A binder for this site had to solve two chemical problems at once: covering a patch of aromatic and other nonpolar residues, and accommodating the aspartates and glutamates beside it, whose charges are costly to remove from water. The target was an SMI1/KNR4 family protein from Cystobacterineae, possibly a single domain of it, and the binder was a helical miniprotein of 65 residues.

Target sequence: MARYTVRLDTVPTGHSLPPLLADFGKWLGTKTYGSLGYFELSATEVPREWNPEVAERLQRDAVCFLNLPDGSLLALLRFDAEAPPAVVLLGSEGEARTVSSSLEGLLHAIAGGNTDLSDIDEDGDGRQALSDWLDETGVDVPDVADAPDFKVYLAGGA

Starting binder: SEEEESEAAKKFREKLREHLAKSASDKEMRKVMKQAMKELAEVFPPSFVFRVAREIYREIRRERR

Modelled complex:
Amino acid sequence: MARYTVRLDTVPTGHSLPPLLADFGKWLGTKTYGSLGYFELSATEVPREWNPEVAERLQRDAVCFLNLPDGSLLALLRFDAEAPPAVVLLGSEGEARTVSSSLEGLLHAIAGGNTDLSDIDEDGDGRQALSDWLDETGVDVPDVADAPDFKVYLAGGA
Amino acid sequence: SEEEESEAAKKFREKLREHLAKSASDKEMRKVMKQAMKELAEVFPPSFVFRVAREIYREIRRERR
């Protein structure tokens, strides 16, 4: 059975990935493709054409890390330099929203089928394995304030 | 071979286009696409399956605008 595609070892200049994302990528690369939904992990620069008005700011503050089949992207976004990154959706049709206040929260949402992303939330036979891995690794959702909505970031200007 | 993948992708697109043409909603379209990706992934590499899915999504959304 084929495994997930994971390309996290080359990171856009000026960015670093959280160690947890690299750990998840190594784990995911051993799993049967489709068991947690149909997506790819790839660290890439935010495409300028997604929102040209704020492209420079977005490219500075965010890094894309997950590709969905319809061309939508998930990114780690620092709403400010001192806050931990949150997970936001760059929708292929222009949808913009915060998916999770943390990477840890996203991983738990994937394990529970509660991401509100249909390409991921289908009943998958790999969810228990992810839940077990999160427990074994000690991944807990941090007790932090909810991240702002991504649209608030975008409205804050160029 | 690349030519064989191209022919398989063409047939896959034709079958999927028929099913998706009857889809009433974005949710139903995603369900059909996900099932198709599952079937195609049994025969083809995931990167090929993913690329084909993205191409078909783009085509269908363009047609429904």
């Amino acid at each position: 059975m084929a495994r997930y595609t994971v390309r996290l070892d080359t990171v856009p200049t000026g960015h670093s990935l959280p160690p947890l994302l690299a750990d998840f990528g190594k784990w995911l690369g051993t799993k049967t493709y489709g068991s947690l939904g149909y997506f790819e992990l790839s660290a890439t620069e935010v495409p300028r054409e997604w929102n040209p008005e704020v492209a420079e700011r977005l490219q500075r503050d965010a890094v894309c890390f997950l590709n969905l089949p319809d061309g939508s992207l998930l990114a780690l976004l620092r709403f400010d330099a001192e806050a931990p990154p949150a997970v936001v959706l760059l929708g292929s049709e222009g949808e913009a929203r915060t998916v999770s206040s943390s990477l840890e929260g996203l991983l738990h949402a994937i394990a529970g089928g509660n991401t509100d992303l249909s390409d991921i939330d289908e009943d998958g036979d790999g969810r228990q394995a992810l839940s077990d891995w999160l427990d074994e690794t000690g991944v807990d959702v941090p007790d932090v304030a909810d991240a702002p909505d991504f649209k608030v970031y975008l409205a804050g200007g160029a | 071979s690349e030519e064989e993948e191209s022919e398989a992708a063409k047939k896959f697109r034709e079958k999927l286009r028929e099913h998706l043409a009857k889809s009433a909603s974005d949710k139903e379209m995603r369900k059909v696409m996900k099932q198709a990706m599952k079937e195609l992934a049994e025969v083809f590499p995931p990167s090929f399956v993913f690329r084909v899915a993205r191409e078909i999504y783009r085509e269908i959304r363009r047609e429904r605008r």

The binder met the target with its second and third helices. Each variant was made from the current lead, the best design up to that point, and compared with it; every swap was in the binder. All structures and effects here came from computation, so they are plausible predictions that no experiment has checked.

The first variant, R30K+K34R, exchanged two basic residues on helix 2. R30 had formed salt bridges with target D70 and D119, while K34 had touched target Y38 and D119, paired with E122 and hydrogen-bonded to the S118 backbone. Predicted affinity rose, and this became the current lead. K30 lay against target D70 and kept that salt bridge, R34 rested on Y38 and bonded to the E122 backbone, and binder R61 gained a bond to the D70 backbone. Arginine's broad tip may have suited position 34, but neither swap was tested alone.

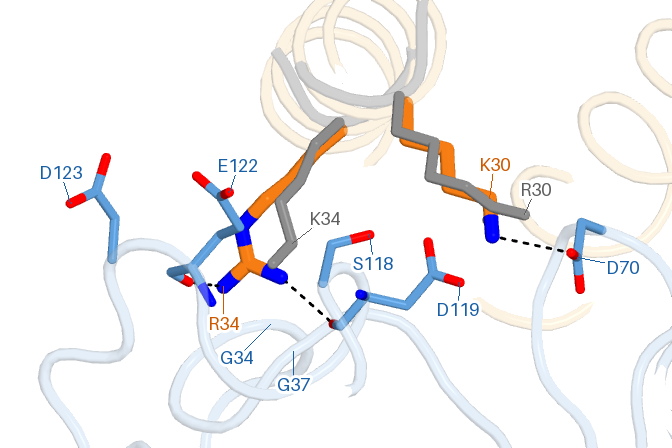
R30K+K34R near target D70, S118, D119 and E122, with old side chains gray, new ones orange and target residues blue. In every panel, a dashed line is a polar contact in that particular model; the text follows the consensus of the predictions, so the two can differ.

R34Y+R61H replaced the arginine lying on target Y38 and E122 and the helix 3 arginine that paired with target D70 and E93. The variant was predicted to bind far worse. Y34 kept Y38 but shifted toward S118 and D119, and H61 touched only E93, with a hydrogen bond. Giving up two positive charges beside so many acids was the likely cost.

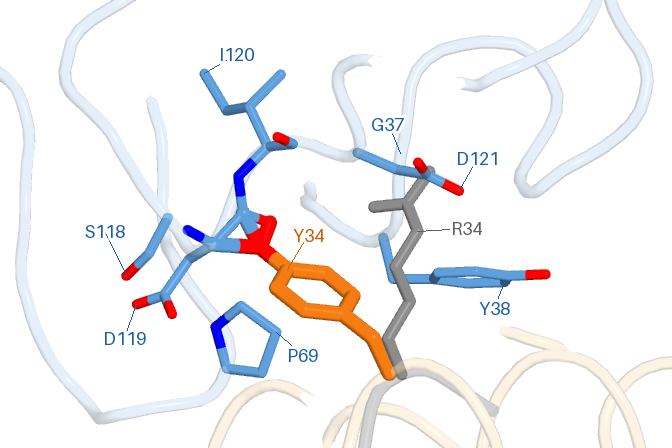
R34Y near target Y38, S118 and D119.

R34K+Y57F restored lysine beside target Y38 and E122 and removed the hydroxyl from Y57, which lay against target P69 and D70. Predicted affinity fell. K34 formed salt bridges with E122 and D123 but lacked arginine's backbone hydrogen bond, while F57 kept the same neighbors. That bond may have mattered; added salt bridges were evidently no guarantee of improvement.

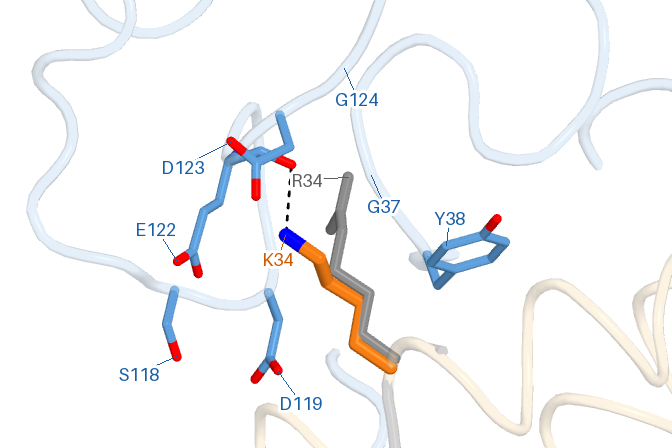
R34K near target Y38, E122 and D123.

R54K altered a helix 3 residue resting on target P69 and G71. Predicted binding was essentially unchanged, and the swap was not kept. Lysine retained the charge and the P69 contact, suggesting that arginine's larger tip added little here.

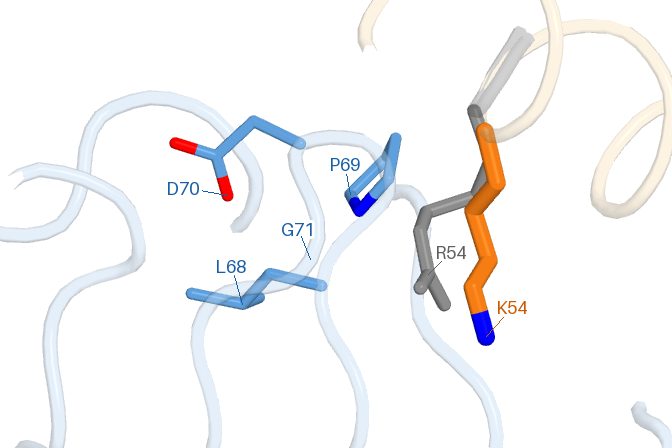
R54K beside target L68, P69, D70 and G71.

K38L put leucine in place of a helix 2 lysine that leaned on target Y38. It was predicted to destabilize the complex severely. No reliable bound arrangement emerged, so contacts could not explain why. The lysine's charge or its slender, flexible shape may have been needed.

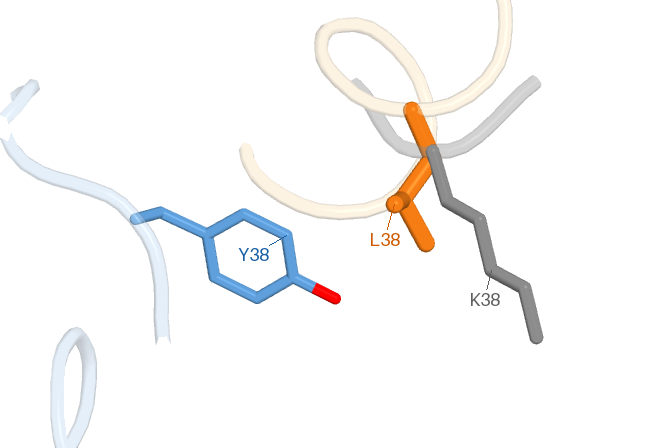
Binder swap K38L beside target Y38.

R34Y+F50W changed the arginine on target Y38 and E122 and enlarged F50, which sat among target F39, E40, N67, L68 and P69. Predicted affinity fell sharply, and the binder could not be placed with confidence. Tryptophan may have been too bulky, but R34Y had already appeared in a much poorer variant, so the blame could not be assigned.

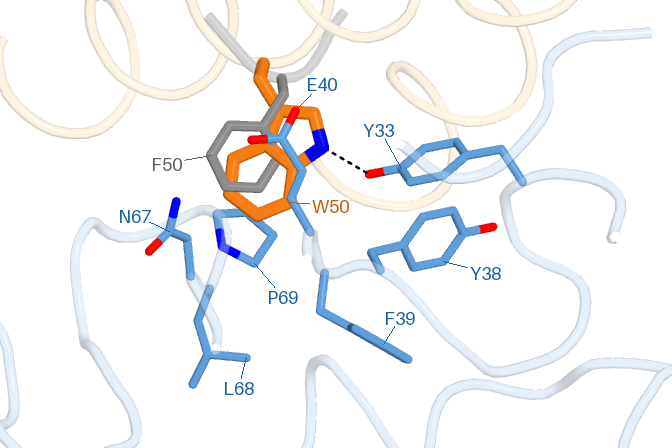
F50W among target F39, E40, N67, L68 and P69.

R34Q+R54E neutralized the arginine on target Y38 and E122 and reversed the charge over target P69 and G71. This pair was predicted to bind worse. Q34 hydrogen-bonded to target S118 and D119 but left Y38, and E54 touched only P69. A less positive binder probably suited this acidic surface less well.

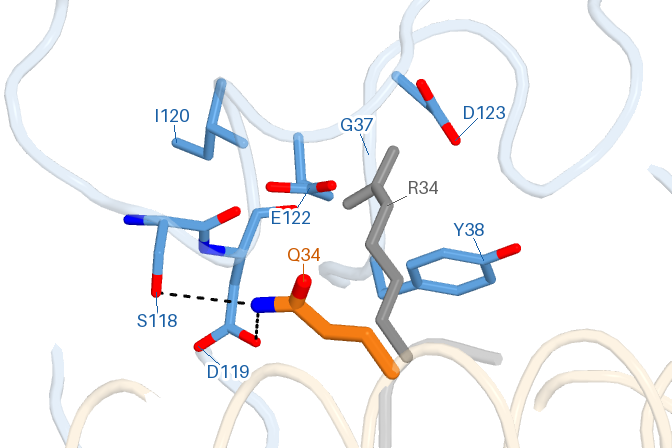
R34Q near target Y38, S118, D119 and E122.

R58L replaced a helix 3 arginine that had no lasting contact with the target. The swap was predicted to stabilize the complex and joined the current lead. L58 settled on target G71, and binder M33 reached P69 and D70, although a few contacts elsewhere lapsed, including that of binder Y57 with P69. Glycine leaves its backbone exposed, and leucine plausibly made a good cover for it.

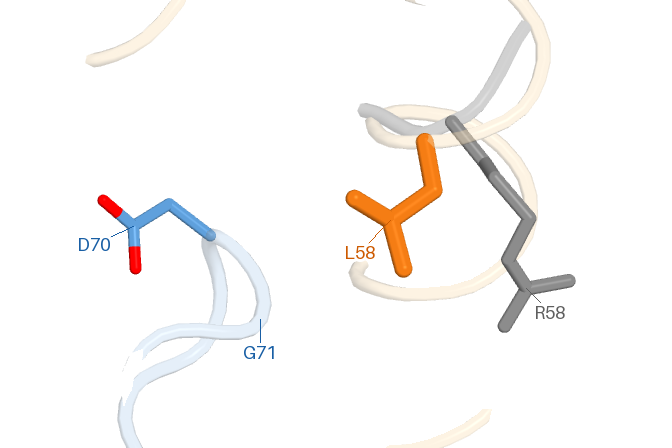
R58L beside target D70 and G71.

M33V+P46M shortened the methionine on target P69 and D70 and replaced the proline on target A2 and Y33. Predicted affinity dropped. V33 only grazed P69, whereas M46 kept the proline's partners. Lost reach at position 33 was a plausible cause, as was the loss of proline's rigidity at the start of helix 3.

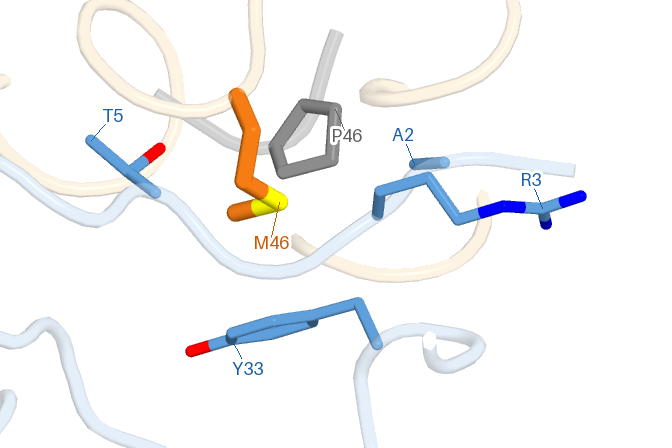
P46M near target A2, R3, T5 and Y33.

M37I+L58T changed the methionine touching target Y38 and P69 and the leucine on target G71. The result was predicted to bind much worse. I37 kept both partners and added target Y33, but T58 made no stable contact. Uncovering G71 may have contributed, and both new residues branch close to the backbone, which helices tend to disfavor.

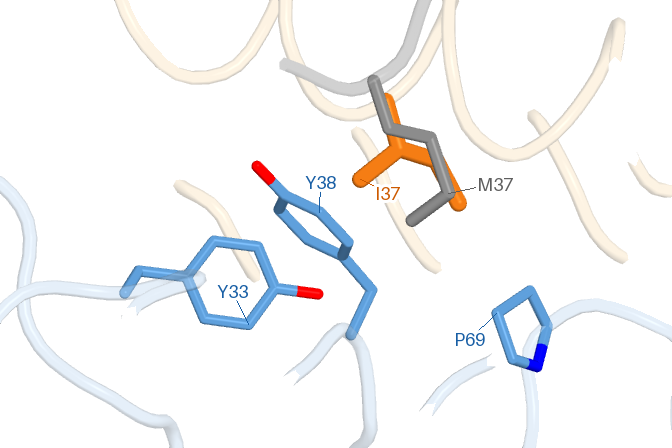
M37I near target Y33, Y38 and P69.

K30N+F50N placed asparagines where K30 had paired with target D70 and where F50 had nestled between target F39, E40 and the N67 to P69 stretch. Predicted affinity fell steeply. N30 merely brushed target S118, and N50 hydrogen-bonded to target Y33 and the Y38 backbone but kept only E40 of the ring's neighbors. The new polar bonds apparently could not repay the loss of both a salt bridge and aromatic packing.

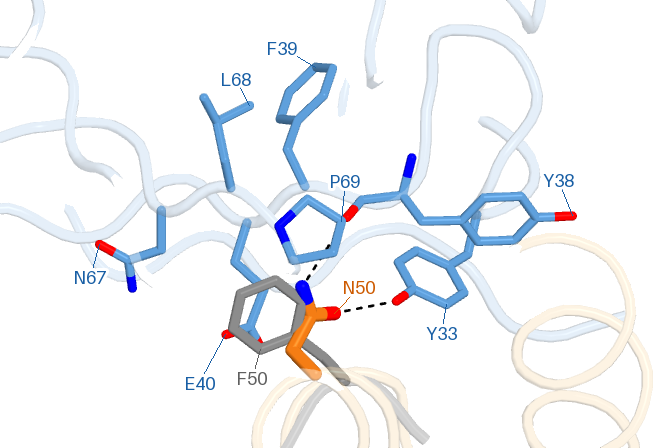
F50N among target Y33, Y38, F39, E40 and P69.

M33Q+R54K changed two residues on the same target loop, M33 against P69 and D70, and R54 against P69 and G71. The variant was predicted to bind better and became the current lead. Q33 stayed on P69 and added a hydrogen bond to its backbone, K54 kept both contacts, and binder V49 met target Y33. Since R54K alone had made little difference earlier, glutamine's new bond was the likelier source of the gain.

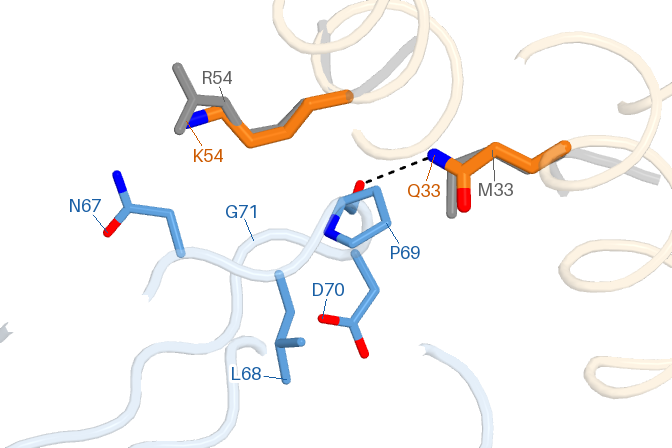
M33Q+R54K around target P69, D70 and G71.

A53E+L58M replaced an alanine that just reached target P69, along with the leucine on target G71. The swaps were predicted to destabilize the complex greatly, leaving no trustworthy arrangement to inspect. Glutamate might have crowded the loop or repelled target D70, though a cost from methionine could not be excluded.

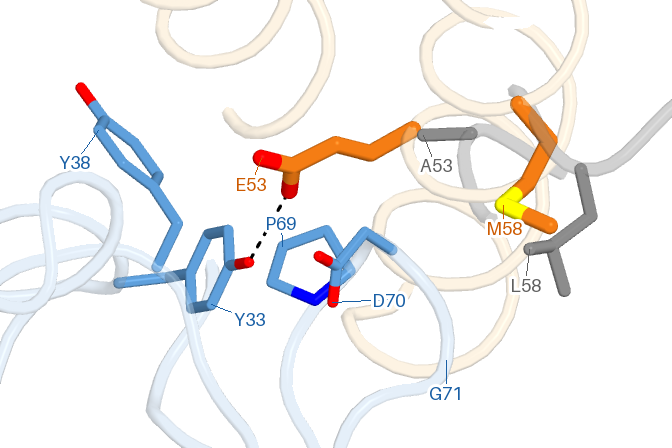
A53E+L58M near target P69, D70 and G71.

S47D+Y57F altered a serine at the fringe of target T5, R7 and E40 and the tyrosine on target D70. Predicted affinity held about level, and the current lead stayed. D47 remained peripheral, forming no salt bridge with R7, and F57 still touched D70. Small changes elsewhere may have offset one another: binder R61 gained a bond to target S92, while binder K30 lost D119 and L58 lost G71.

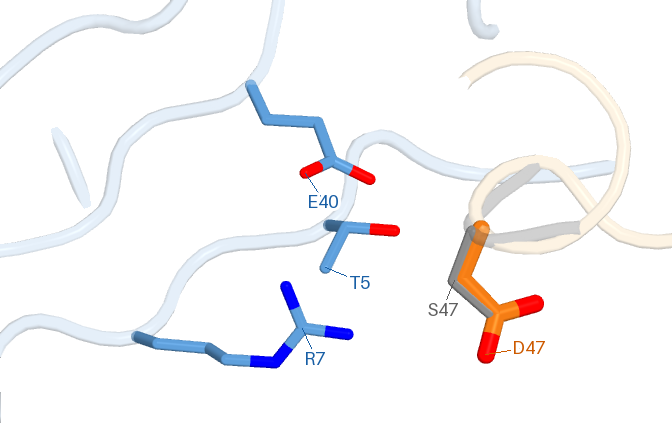
S47D near target T5, R7 and E40.

K30N+F50Q removed the lysine that by then bridged target D70 and D119, together with the ring lodged against target F39, E40 and N67 to P69. Binding was predicted to be far worse. Q50 touched F39, E40 and P69 and hydrogen-bonded to target Y33 and the N67 backbone, while N30 lost both salt bridges. Even this longer amide seemed a poor substitute for the ring, although its effect was again entangled with K30N.

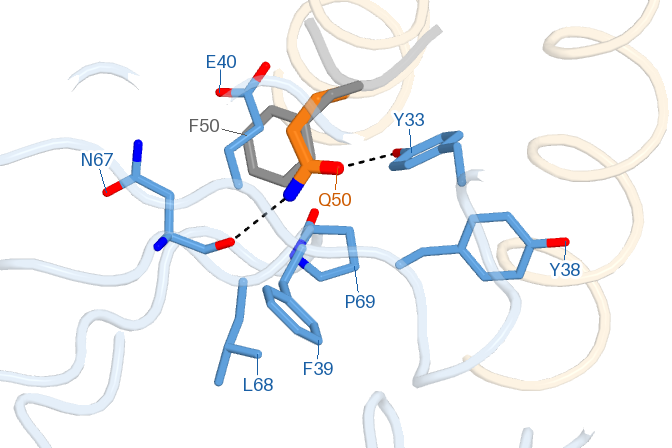
F50Q among target Y33, F39, E40, N67 and P69.

Y57F alone took the hydroxyl off the ring lying on target D70. Predicted binding scarcely moved, and tyrosine was retained. F57 made the same contact, so the hydroxyl appeared dispensable. In hindsight, this pointed to R34K as the likelier liability in R34K+Y57F, though that variant came from an earlier lead.

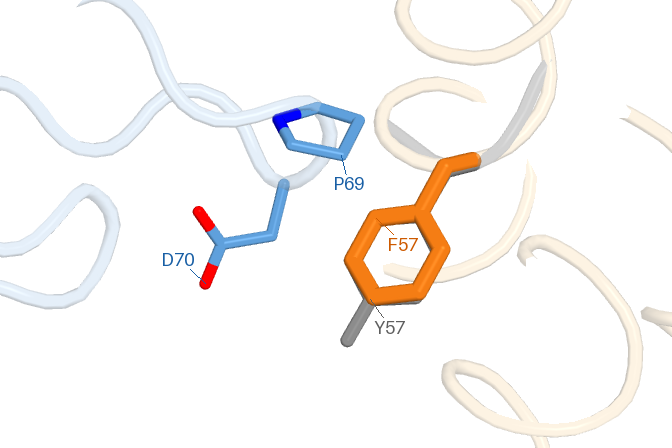
Y57F beside target P69 and D70.

P46E+F50V replaced the proline on target A2 and Y33 and shrank the side chain spanning target F39, E40 and N67 to P69. Predicted affinity fell a long way. E46 hydrogen-bonded to target T5, but V50 reached only E40, and binder K38, K54 and L58 all lost contacts. With K30 intact this time, the result strengthened the case for a large ring at position 50, although P46E could have shared the blame.

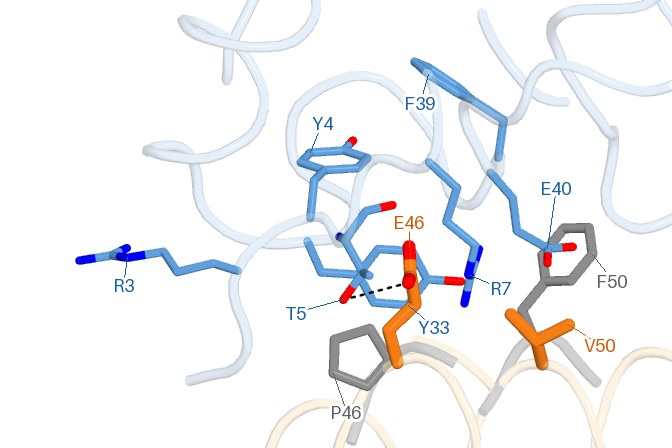
P46E+F50V near target T5, Y33, F39 and E40.

R17Y changed a helix 1 residue with no persistent target contact. Predicted affinity stayed about the same, and the swap was left out. Tyrosine found no partner either, presumably because it lay too far from the interface.

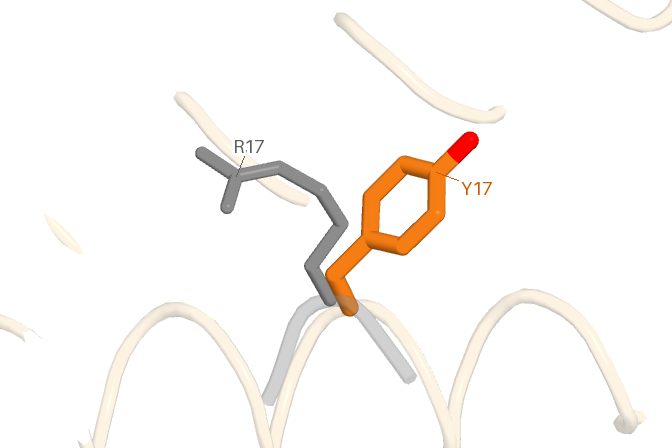
R17Y, with no target residue close enough to be drawn.

The best design overall carried R30K+M33Q+K34R+R54K+R58L. It was predicted to bind far better than the starting binder, and its interface was modelled with confidence.

Final binder: SEEEESEAAKKFREKLREHLAKSASDKEMKKVQRQAMKELAEVFPPSFVFRVAKEIYLEIRRERR

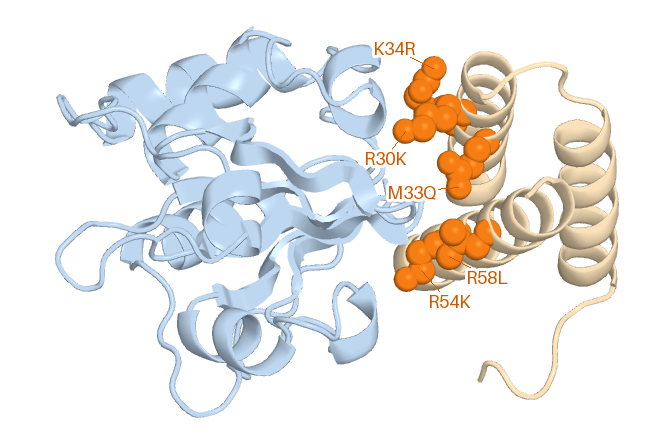
The whole final complex, with the target pale blue, the binder pale orange and side chains that differ from the start as orange spheres.

Taken together, the predictions favored a nonpolar center flanked by positive charge. At the center, binder F50 lay among target F39, E40 and N67 to P69, supported by binder M37 on target Y38 and P69 and by binder P46 and V49 on target Y33. Every variant lacking F50 was predicted to bind far worse, though each carried a second swap. Along the target's P69 to G71 loop, the favored binder residues were leucine at 58 to cover the glycine and, probably, glutamine at 33 to bond to the backbone.

Around that center, the predictions preferred lysine at binder position 30 for target D70 and D119, arginine at 34 for Y38 and E122, lysine at 38 for Y38, and arginine at 61 for E93. Position 54 accepted lysine or arginine, and 57 tyrosine or phenylalanine. The predictions argued against stripping these positive charges, placing acids at 53 or 54, resizing the ring at 50, or putting valine, isoleucine or threonine at 33, 37 and 58 respectively, with the caution that most of this evidence came from paired swaps.